Scientist: This site on a haloacid dehalogenase from the Bacteroidota/Chlorobiota group mixes greasy side chains, charged groups and strand backbone. A binder has to cover the nonpolar surface without leaving polar groups buried and unpartnered. We begin with a 91-residue minibinder.

Target: MDAIYKEKGIEFQYVFDSLLSDIFDKVNHKILSSGVVAYRRAREAALVPYPHVYITLYELLKMGLKLAVISDAPSKEAWLRLTYLNMHHIFDVVVTFDDTSERKPHPAPFTLALNKLGVKPVEALMVGDWAERDIIGAKQVGMRTVFARYGDTFNTVISGGDYEANDIQELIDFVKKENANG

Starting binder: SGDDEDDQKRIEELLAEIFKKGAEFFQNLGKRNFKKAMELLKEIIELLKELTAIDPDYIPFAEALLEELKYEYIMYRQYGFHLRDIIIALN

Backbone model:
Amino acid sequence: MDAIYKEKGIEFQYVFDSLLSDIFDKVNHKILSSGVVAYRRAREAALVPYPHVYITLYELLKMGLKLAVISDAPSKEAWLRLTYLNMHHIFDVVVTFDDTSERKPHPAPFTLALNKLGVKPVEALMVGDWAERDIIGAKQVGMRTVFARYGDTFNTVISGGDYEANDIQELIDFVKKENANG
Amino acid sequence: SGDDEDDQKRIEELLAEIFKKGAEFFQNLGKRNFKKAMELLKEIIELLKELTAIDPDYIPFAEALLEELKYEYIMYRQYGFHLRDIIIALN
Repeated sequence: MDAIYKEKGIEFQYVFDSLLSDIFDKVNHKILSSGVVAYRRAREAALVPYPHVYITLYELLKMGLKLAVISDAPSKEAWLRLTYLNMHHIFDVVVTFDDTSERKPHPAPFTLALNKLGVKPVEALMVGDWAERDIIGAKQVGMRTVFARYGDTFNTVISGGDYEANDIQELIDFVKKENANG
Repeated sequence: SGDDEDDQKRIEELLAEIFKKGAEFFQNLGKRNFKKAMELLKEIIELLKELTAIDPDYIPFAEALLEELKYEYIMYRQYGFHLRDIIIALN
């Protein structure tokens, strides 16, 4: 567990808000308030899913498919972010750092998710945007993989994925292809 | 004095610019433009250095803001939950 993350995440929020109040007492309220409001609104709005995430998740659920999330974040932060996105009821399984004390590409997060889903690795499709973690880790335990190129921040040339998606909606076609083969 | 009034005006200008760049930082985190977000963080650090050089009473605020921005950068970069790590159980 990342002790620095846990401590600073909670305690820091309260301290920062107190200090912000103190600087309002020192400066012109009109001048400062516009900046503070813009900052707070931008911070709240930054947690936005990729385009077409909600539509794609809805279609996958309509197909009767089970969904899991694997997050290297601590459980509190993972659930807070899911709740902010109104996704806290979508996933059948959520695996966080607190569940295994291991991070991708270690097999434990993948194995735990598969066990909780009740499926074999070949019966599941891993989607991730970090080839060295998501694709390598999933292949190590025998899963089929989709590289989420829409989330790639590393200028990845070769992902090693069985599929690559430029938009999350492409997952619908990949799922249909995988199910047709089996 | 005039120096004190000039310092107060500069402090207010710095705070406005710091919060403006802070908003831009989060906008770029939301868009996953981590290169621009890091550039903005570096710019905010320089503004905070000037702020605290004028009035050291702002040091606790500067440290708290910088820790929040670093924390959120790490959360988005390393542990970001933009639905990038999902498993779909087939059939």

Colleague: All structures and binding outcomes here are computed predictions, not measurements. The binder's helices lie against target helices around Tyr39, while its tail pairs with target strands. Mutations always refer to the binder.

Scientist: How does Y76W/Y79K/I87W/A89K bind compared with the start?

Colleague: It is predicted to bind more weakly, so the start remains the current lead. Binder Ile87 sits among target Ile70, Leu117, Met126 and Met143, where tryptophan may be too bulky. The variant has no reliable pose, however, and the other mutations could contribute.

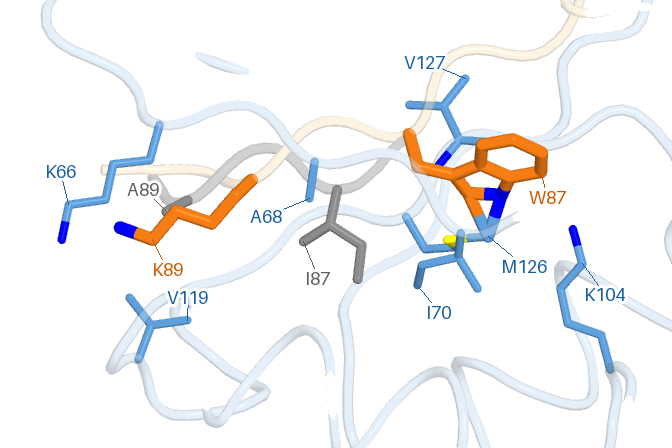
I87W/A89K near target Lys66, Ile70, Val119 and Met126, with old side chains gray, new ones orange and target residues blue. Each close-up shows one of several predicted models, with close polar atoms joined by dashes; the discussion ignores those that don't recur across predictions.

Scientist: Does F19I/F34Y/F61I/Y79W leave binding intact?

Colleague: No, it impairs predicted binding and is dropped. In the lead, binder Phe19 reaches target Leu20, Leu32, Gly35, Val36 and Tyr39, while binder Phe61 meets target Phe16 and Ile23. Isoleucine branches close to the backbone and may fit these helical positions poorly, though the new arrangement is uncertain.

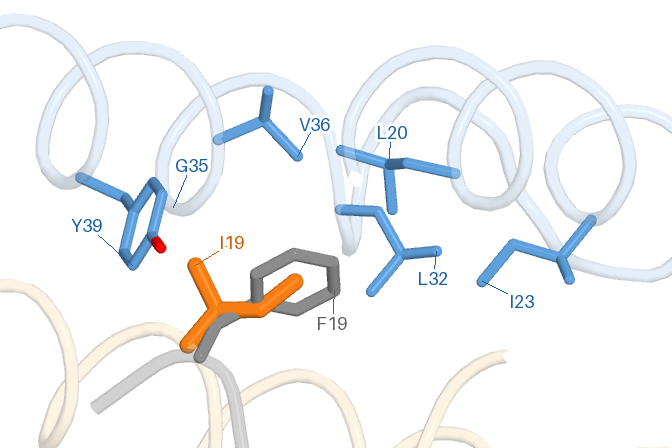
F19I among target Leu20, Ile23, Leu32, Gly35, Val36 and Tyr39.

Scientist: What would you anticipate from E67I/L69A/Y76K?

Colleague: A predicted decline, so the lead stands. Binder Ile67 still touches target Phe12, but shortening binder Leu69 removes its contact with target Tyr39. Binder Lys76 keeps target Ala46 yet loses the tyrosine's packing and hydrogen bond to target Leu47. Either loss could matter.

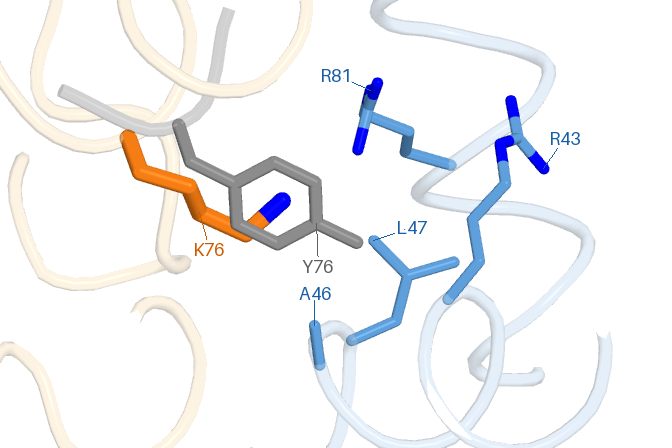
Y76K beside target Arg43, Ala46, Leu47 and Arg81.

Scientist: Briefly, P60V/L69Y and binding?

Colleague: The pair is predicted to impair it and is not kept. Binder Pro60 normally rests on target Leu19, and binder Leu69 on target Tyr39. The variant cannot be placed with confidence. Position 69 may prefer leucine's size, but neither alanine nor tyrosine appears alone.

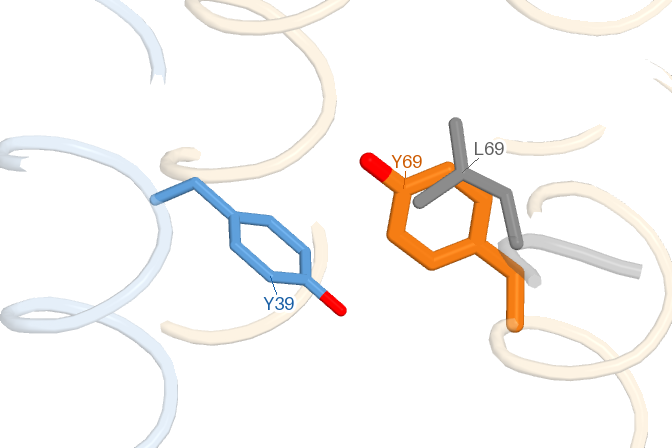
L69Y next to target Tyr39.

Scientist: How does Q78N/D85L change binding?

Colleague: It leaves predicted binding about as is, and the lead stays. Binder position 78 only grazes the target either way. Binder Asp85 gives up a salt bridge to target Lys104 and a backbone hydrogen bond to target Ile70, but leucine also removes a negative charge near target Asp129 and Asp134. Those effects may cancel.

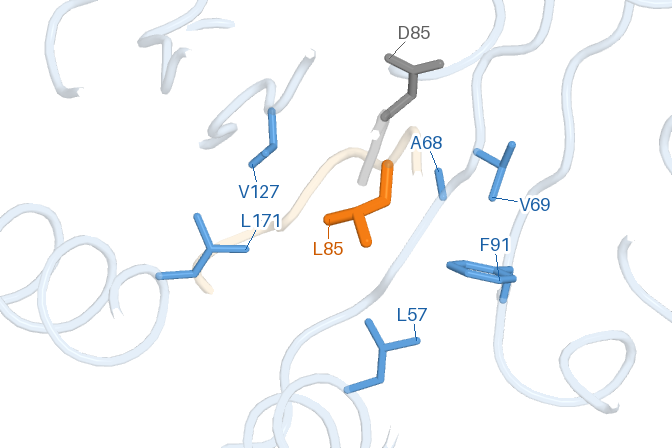
D85L near target Ala68, Val69 and Val127, with the old binder laid onto the new pose.

Scientist: What happens to binding with A64F/R84D?

Colleague: It is predicted to go up, and this becomes the current lead. The binder shifts, and its position 64 trades alanine's contact with target Phe16 for a ring against target Val36 and Tyr39. Binder Asp84 touches target Tyr50, but loses arginine's salt bridge to target Asp129 and puts like charges together. Extra nonpolar burial may outweigh that cost, though this step cannot separate the mutations.

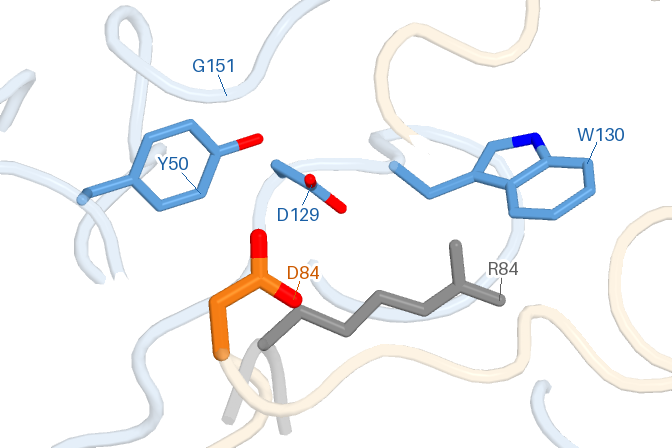
R84D near target Tyr50, Asp129, Trp130 and Gly151.

Scientist: How does R32L/E68R/R77V/F81M compare with that lead?

Colleague: Its modelled binding is weaker, so it is set aside. The pose moves, and binder Arg68 lands near target Arg43, where repulsion is plausible. Binder Val77 cannot keep arginine's salt bridge to target Glu7, and binder Leu32 meets target Tyr50 instead of Trp130, Thr153 and Phe154. Binder Met81 keeps the ring's packing partners.

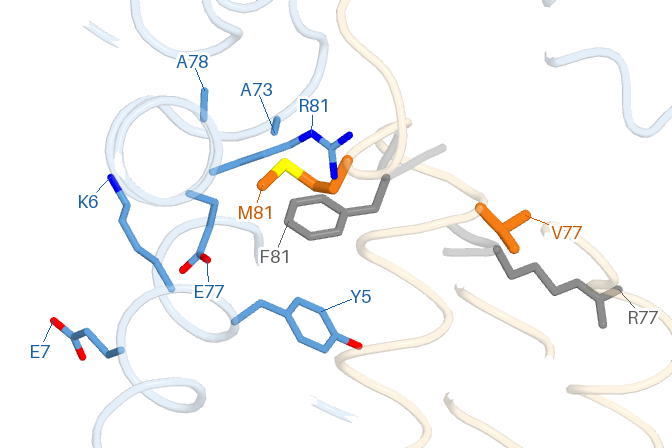
F81M/R77V with target Glu7, Ala73, Glu77 and Arg81.

Scientist: Does binding hold up under F64A/Y79F/H82N/D84R?

Colleague: No, it is predicted to weaken, and the lead is retained. Binder Arg84 regains its salt bridge to target Asp129, while binder Ala64 surrenders the ring's contacts with target Val36 and Tyr39. That fits a useful role for the ring, although the mutations at 79 and 82 cloud the comparison.

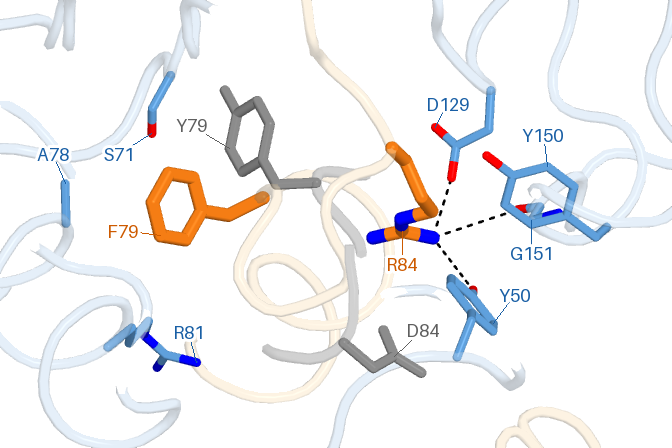
Y79F/D84R near target Tyr50, Ser71, Arg81 and Asp129, with the old binder laid onto the new pose.

Scientist: What would you expect of F19S/R32T/A62E/I74V?

Colleague: A large predicted decline, so none is kept. In the lead, binder Phe19 covers target Ala38 and Tyr39, and binder Arg32 lies against target Trp130, Thr153 and Phe154. Short polar replacements probably cannot fill those spaces, but there is no dependable pose to confirm it.

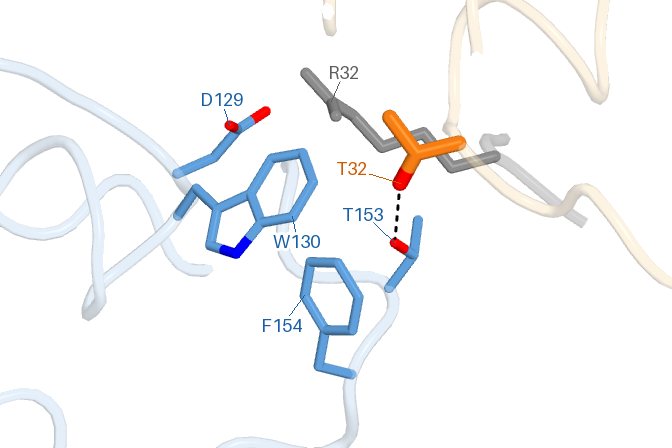
R32T beside target Asp129, Trp130, Thr153 and Phe154.

Scientist: In brief, L41F/T52F/E68Y/I87A?

Colleague: It greatly impairs computed binding and is discarded. Binder Ala87 keeps its backbone hydrogen bond to target Ala68 but loses isoleucine's hydrophobic contacts, suggesting that strand pairing alone is insufficient. In the shifted pose, binder position 41 also leaves target Phe12, and binder position 68 moves from target Tyr39 to Phe12 and Arg43.

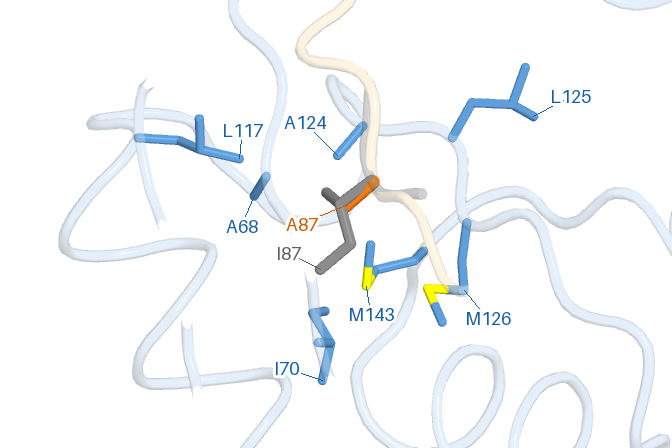
I87A among target Ala68, Ile70, Leu117, Met126 and Met143.

Scientist: How does L41T/E68Y/I87A change binding?

Colleague: It sharply erodes predicted binding, leaving the lead in place. The contact changes resemble the previous step's, so T52F is not needed for such a drop. Both variants carry E68Y/I87A and lose binder Leu41, so the blame cannot be narrowed further.

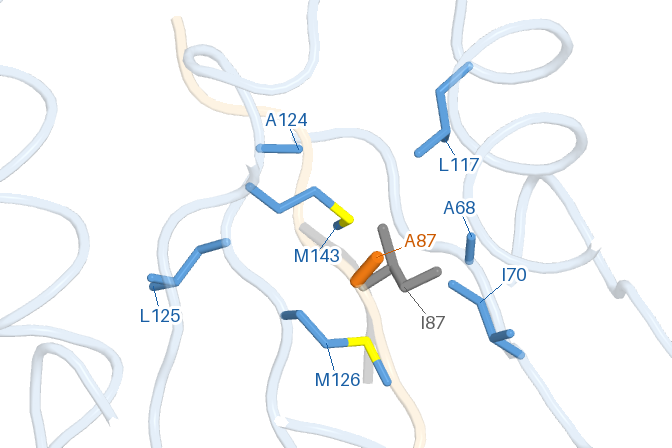
I87A with target Ile70, Leu117, Ala124, Leu125, Met126 and Met143.

Scientist: What happens with F26I/I45V/D57S/R77V?

Colleague: Binding is expected to go down, and the lead stays. As the pose shifts, binder Ile26 keeps target Tyr39 and Arg43 but exchanges Ala46 for Ala42. Binder Val45 loses target Val15, binder Ser57 hydrogen-bonds to target Lys26 instead of Asn28, and the salt bridge to target Glu7 disappears. Several small losses may add up.

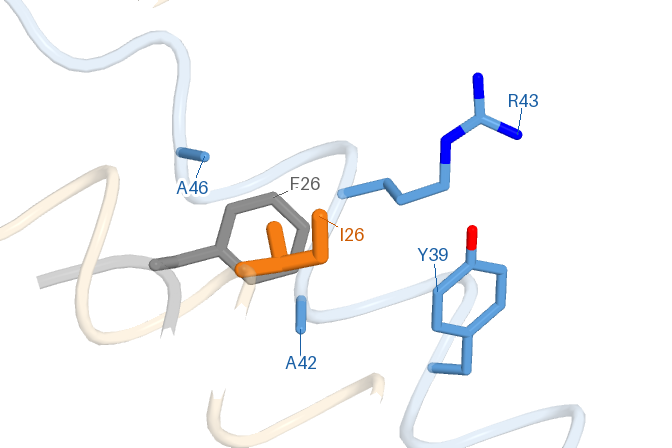
F26I against target Tyr39, Ala42, Arg43 and Ala46.

Scientist: Describe how E68D/Y76H/Q78D/I86M binds compared with the current lead.

Colleague: It is predicted to bind more tightly, and all four mutations carry forward. With the binder repositioned, its Asp68 touches target Phe12, hydrogen-bonds to target Tyr39 and forms a salt bridge with target Arg43, where the previous lead's glutamate only rests on the tyrosine. Binder Met86 keeps its backbone pairing and packs against target Leu57 and Val127 instead of Phe91, perhaps helped by its flexibility. Binder His76 meets target Ala46, giving up a hydrogen bond to target Arg81, and binder Asp78 meets target Trp130. The polar contacts at 68 are a plausible benefit, but no mutation is isolated.

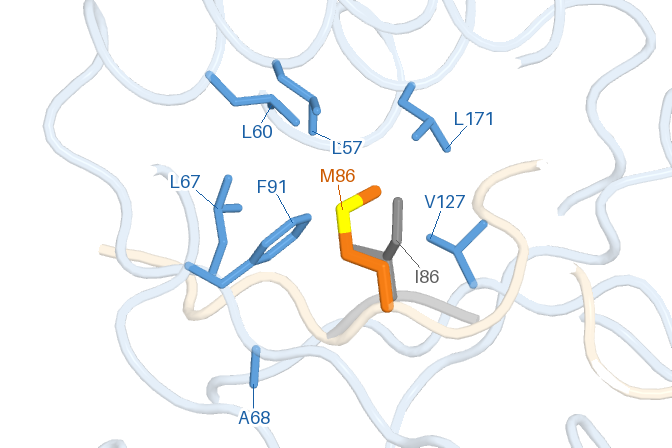
I86M among target Leu57, Leu60, Leu67, Phe91 and Val127.

Scientist: Does F26A/Y58F/D78Y/L83E leave binding intact?

Colleague: No, predicted binding falls steeply, and the variant is dropped. In the lead, binder Leu83 nestles among target Val53, Leu57, Met87 and Phe91, a costly place to bury a charge. Alanine would probably also forfeit much of binder Phe26's coverage of the target helix. Both are inferences, since no trustworthy pose emerges.

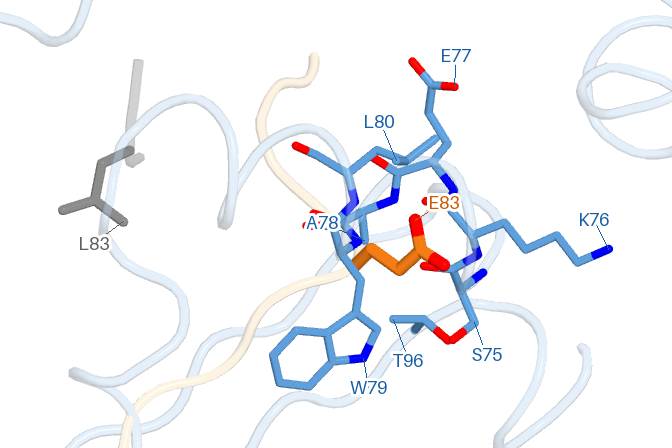
L83E with target Ser75, Lys76, Glu77, Trp79 and Leu80, the variant laid onto the earlier design's pose.

Scientist: What outcome would you anticipate for H82M/N91Y?

Colleague: Essentially no predicted change, so the lead is kept. Binder position 82 trades a hydrogen bond and packing along target Val48 to Tyr50 for contacts with target Ser71, Ala78, Arg81 and Leu82. Binder position 91 swaps a hydrogen bond to target Asn179 for contact with target Glu123. The exchanges may be roughly even.

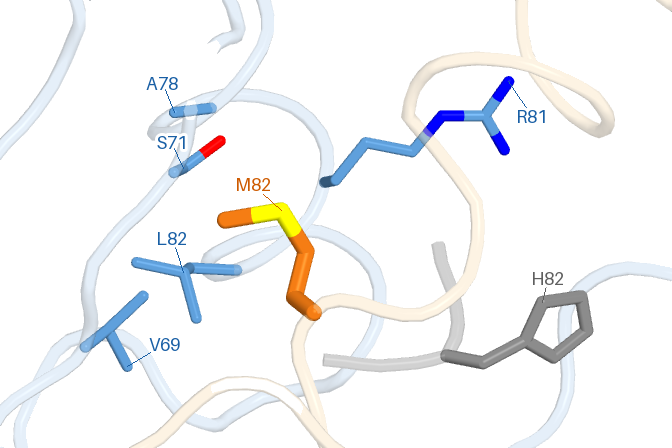
H82M near target Ser71, Ala78, Arg81 and Leu82, with the old binder laid onto the new pose.

Scientist: Briefly, G30S/D68P and binding?

Colleague: It is predicted to suffer badly, so neither stays. Binder Ser30 gains contact with target Ala46, but binder Pro68 loses the hydrogen bond to target Tyr39 and the salt bridge to target Arg43. Proline also lacks the backbone hydrogen a helix needs, making it the likelier cause.

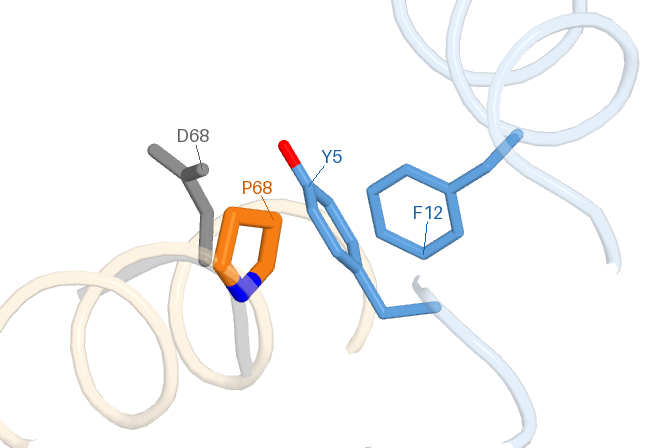
D68P near target Tyr5 and Phe12, with the old binder laid onto the new pose.

Scientist: Explain how F19L/L65I/Y79F changes binding.

Colleague: It boosts predicted binding and becomes the current lead. Binder Leu19 keeps target Gly35, Val36 and Tyr39 while releasing Leu20 and Leu32. Binder Ile65 stays on target Tyr39, and binder Phe79 keeps target Asp72 while exchanging Tyr5 for Ala73. These contacts do not clearly explain the gain. Leucine suits a helix better than the isoleucine or serine seen at 19, but Y79F appears in a losing variant too, so context may matter.

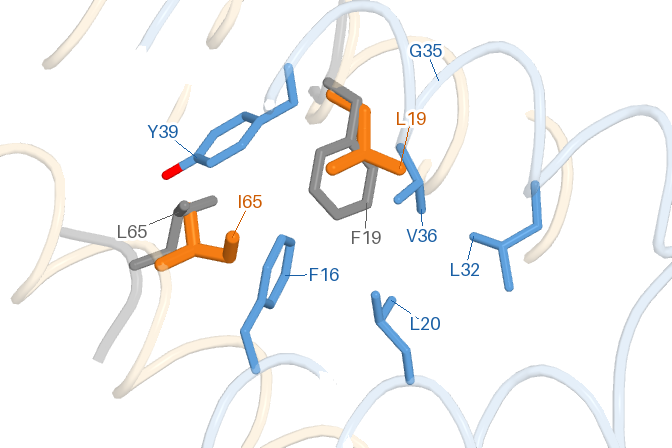
F19L/L65I among target Phe16, Leu20, Leu32, Gly35, Val36 and Tyr39.

Scientist: Which design is best overall?

Colleague: This one, combining A64F/R84D, E68D/Y76H/Q78D/I86M and F19L/L65I/Y79F. It is predicted to bind far better than the start, with a confidently modelled interface.

Final binder: SGDDEDDQKRIEELLAEILKKGAEFFQNLGKRNFKKAMELLKEIIELLKELTAIDPDYIPFAEFILEDLKYEYIMHRDFGFHLDDMIIALN

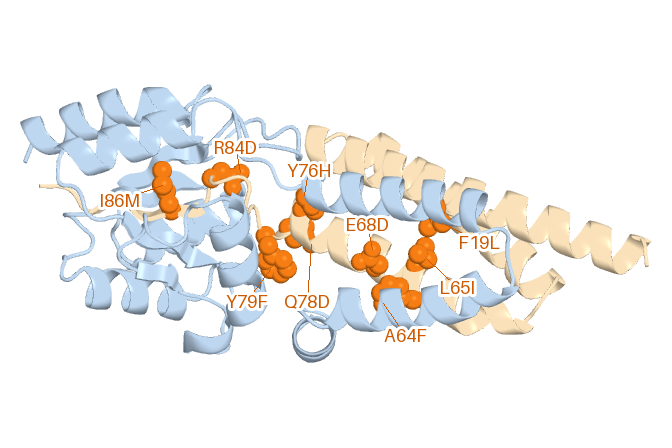
The final complex, with the target pale blue, the binder pale orange and side chains that differ from the start as orange spheres.

Scientist: So what does this target want from a binder?

Colleague: The mutations come in groups, so individual preferences are inferred. On the binder's helices, the predictions favor nonpolar side chains around target Tyr39: Leu19, Phe26, Ile65 and Leu69. They also favor binder Phe64, which ends up covering target Phe12, Val15, Phe16 and Leu19, and a short acid at binder position 68 to partner target Tyr39 and Arg43.

Along the binder's tail, they favor backbone pairing supported by hydrophobic Leu83, Met86 and Ile87, while positions 82, 85 and 91 seem more tolerant. They argue against a charge at binder position 83, tiny or very bulky residues at 69 and 87, small ones at 19 and 26, and arginine, tyrosine or proline at 68.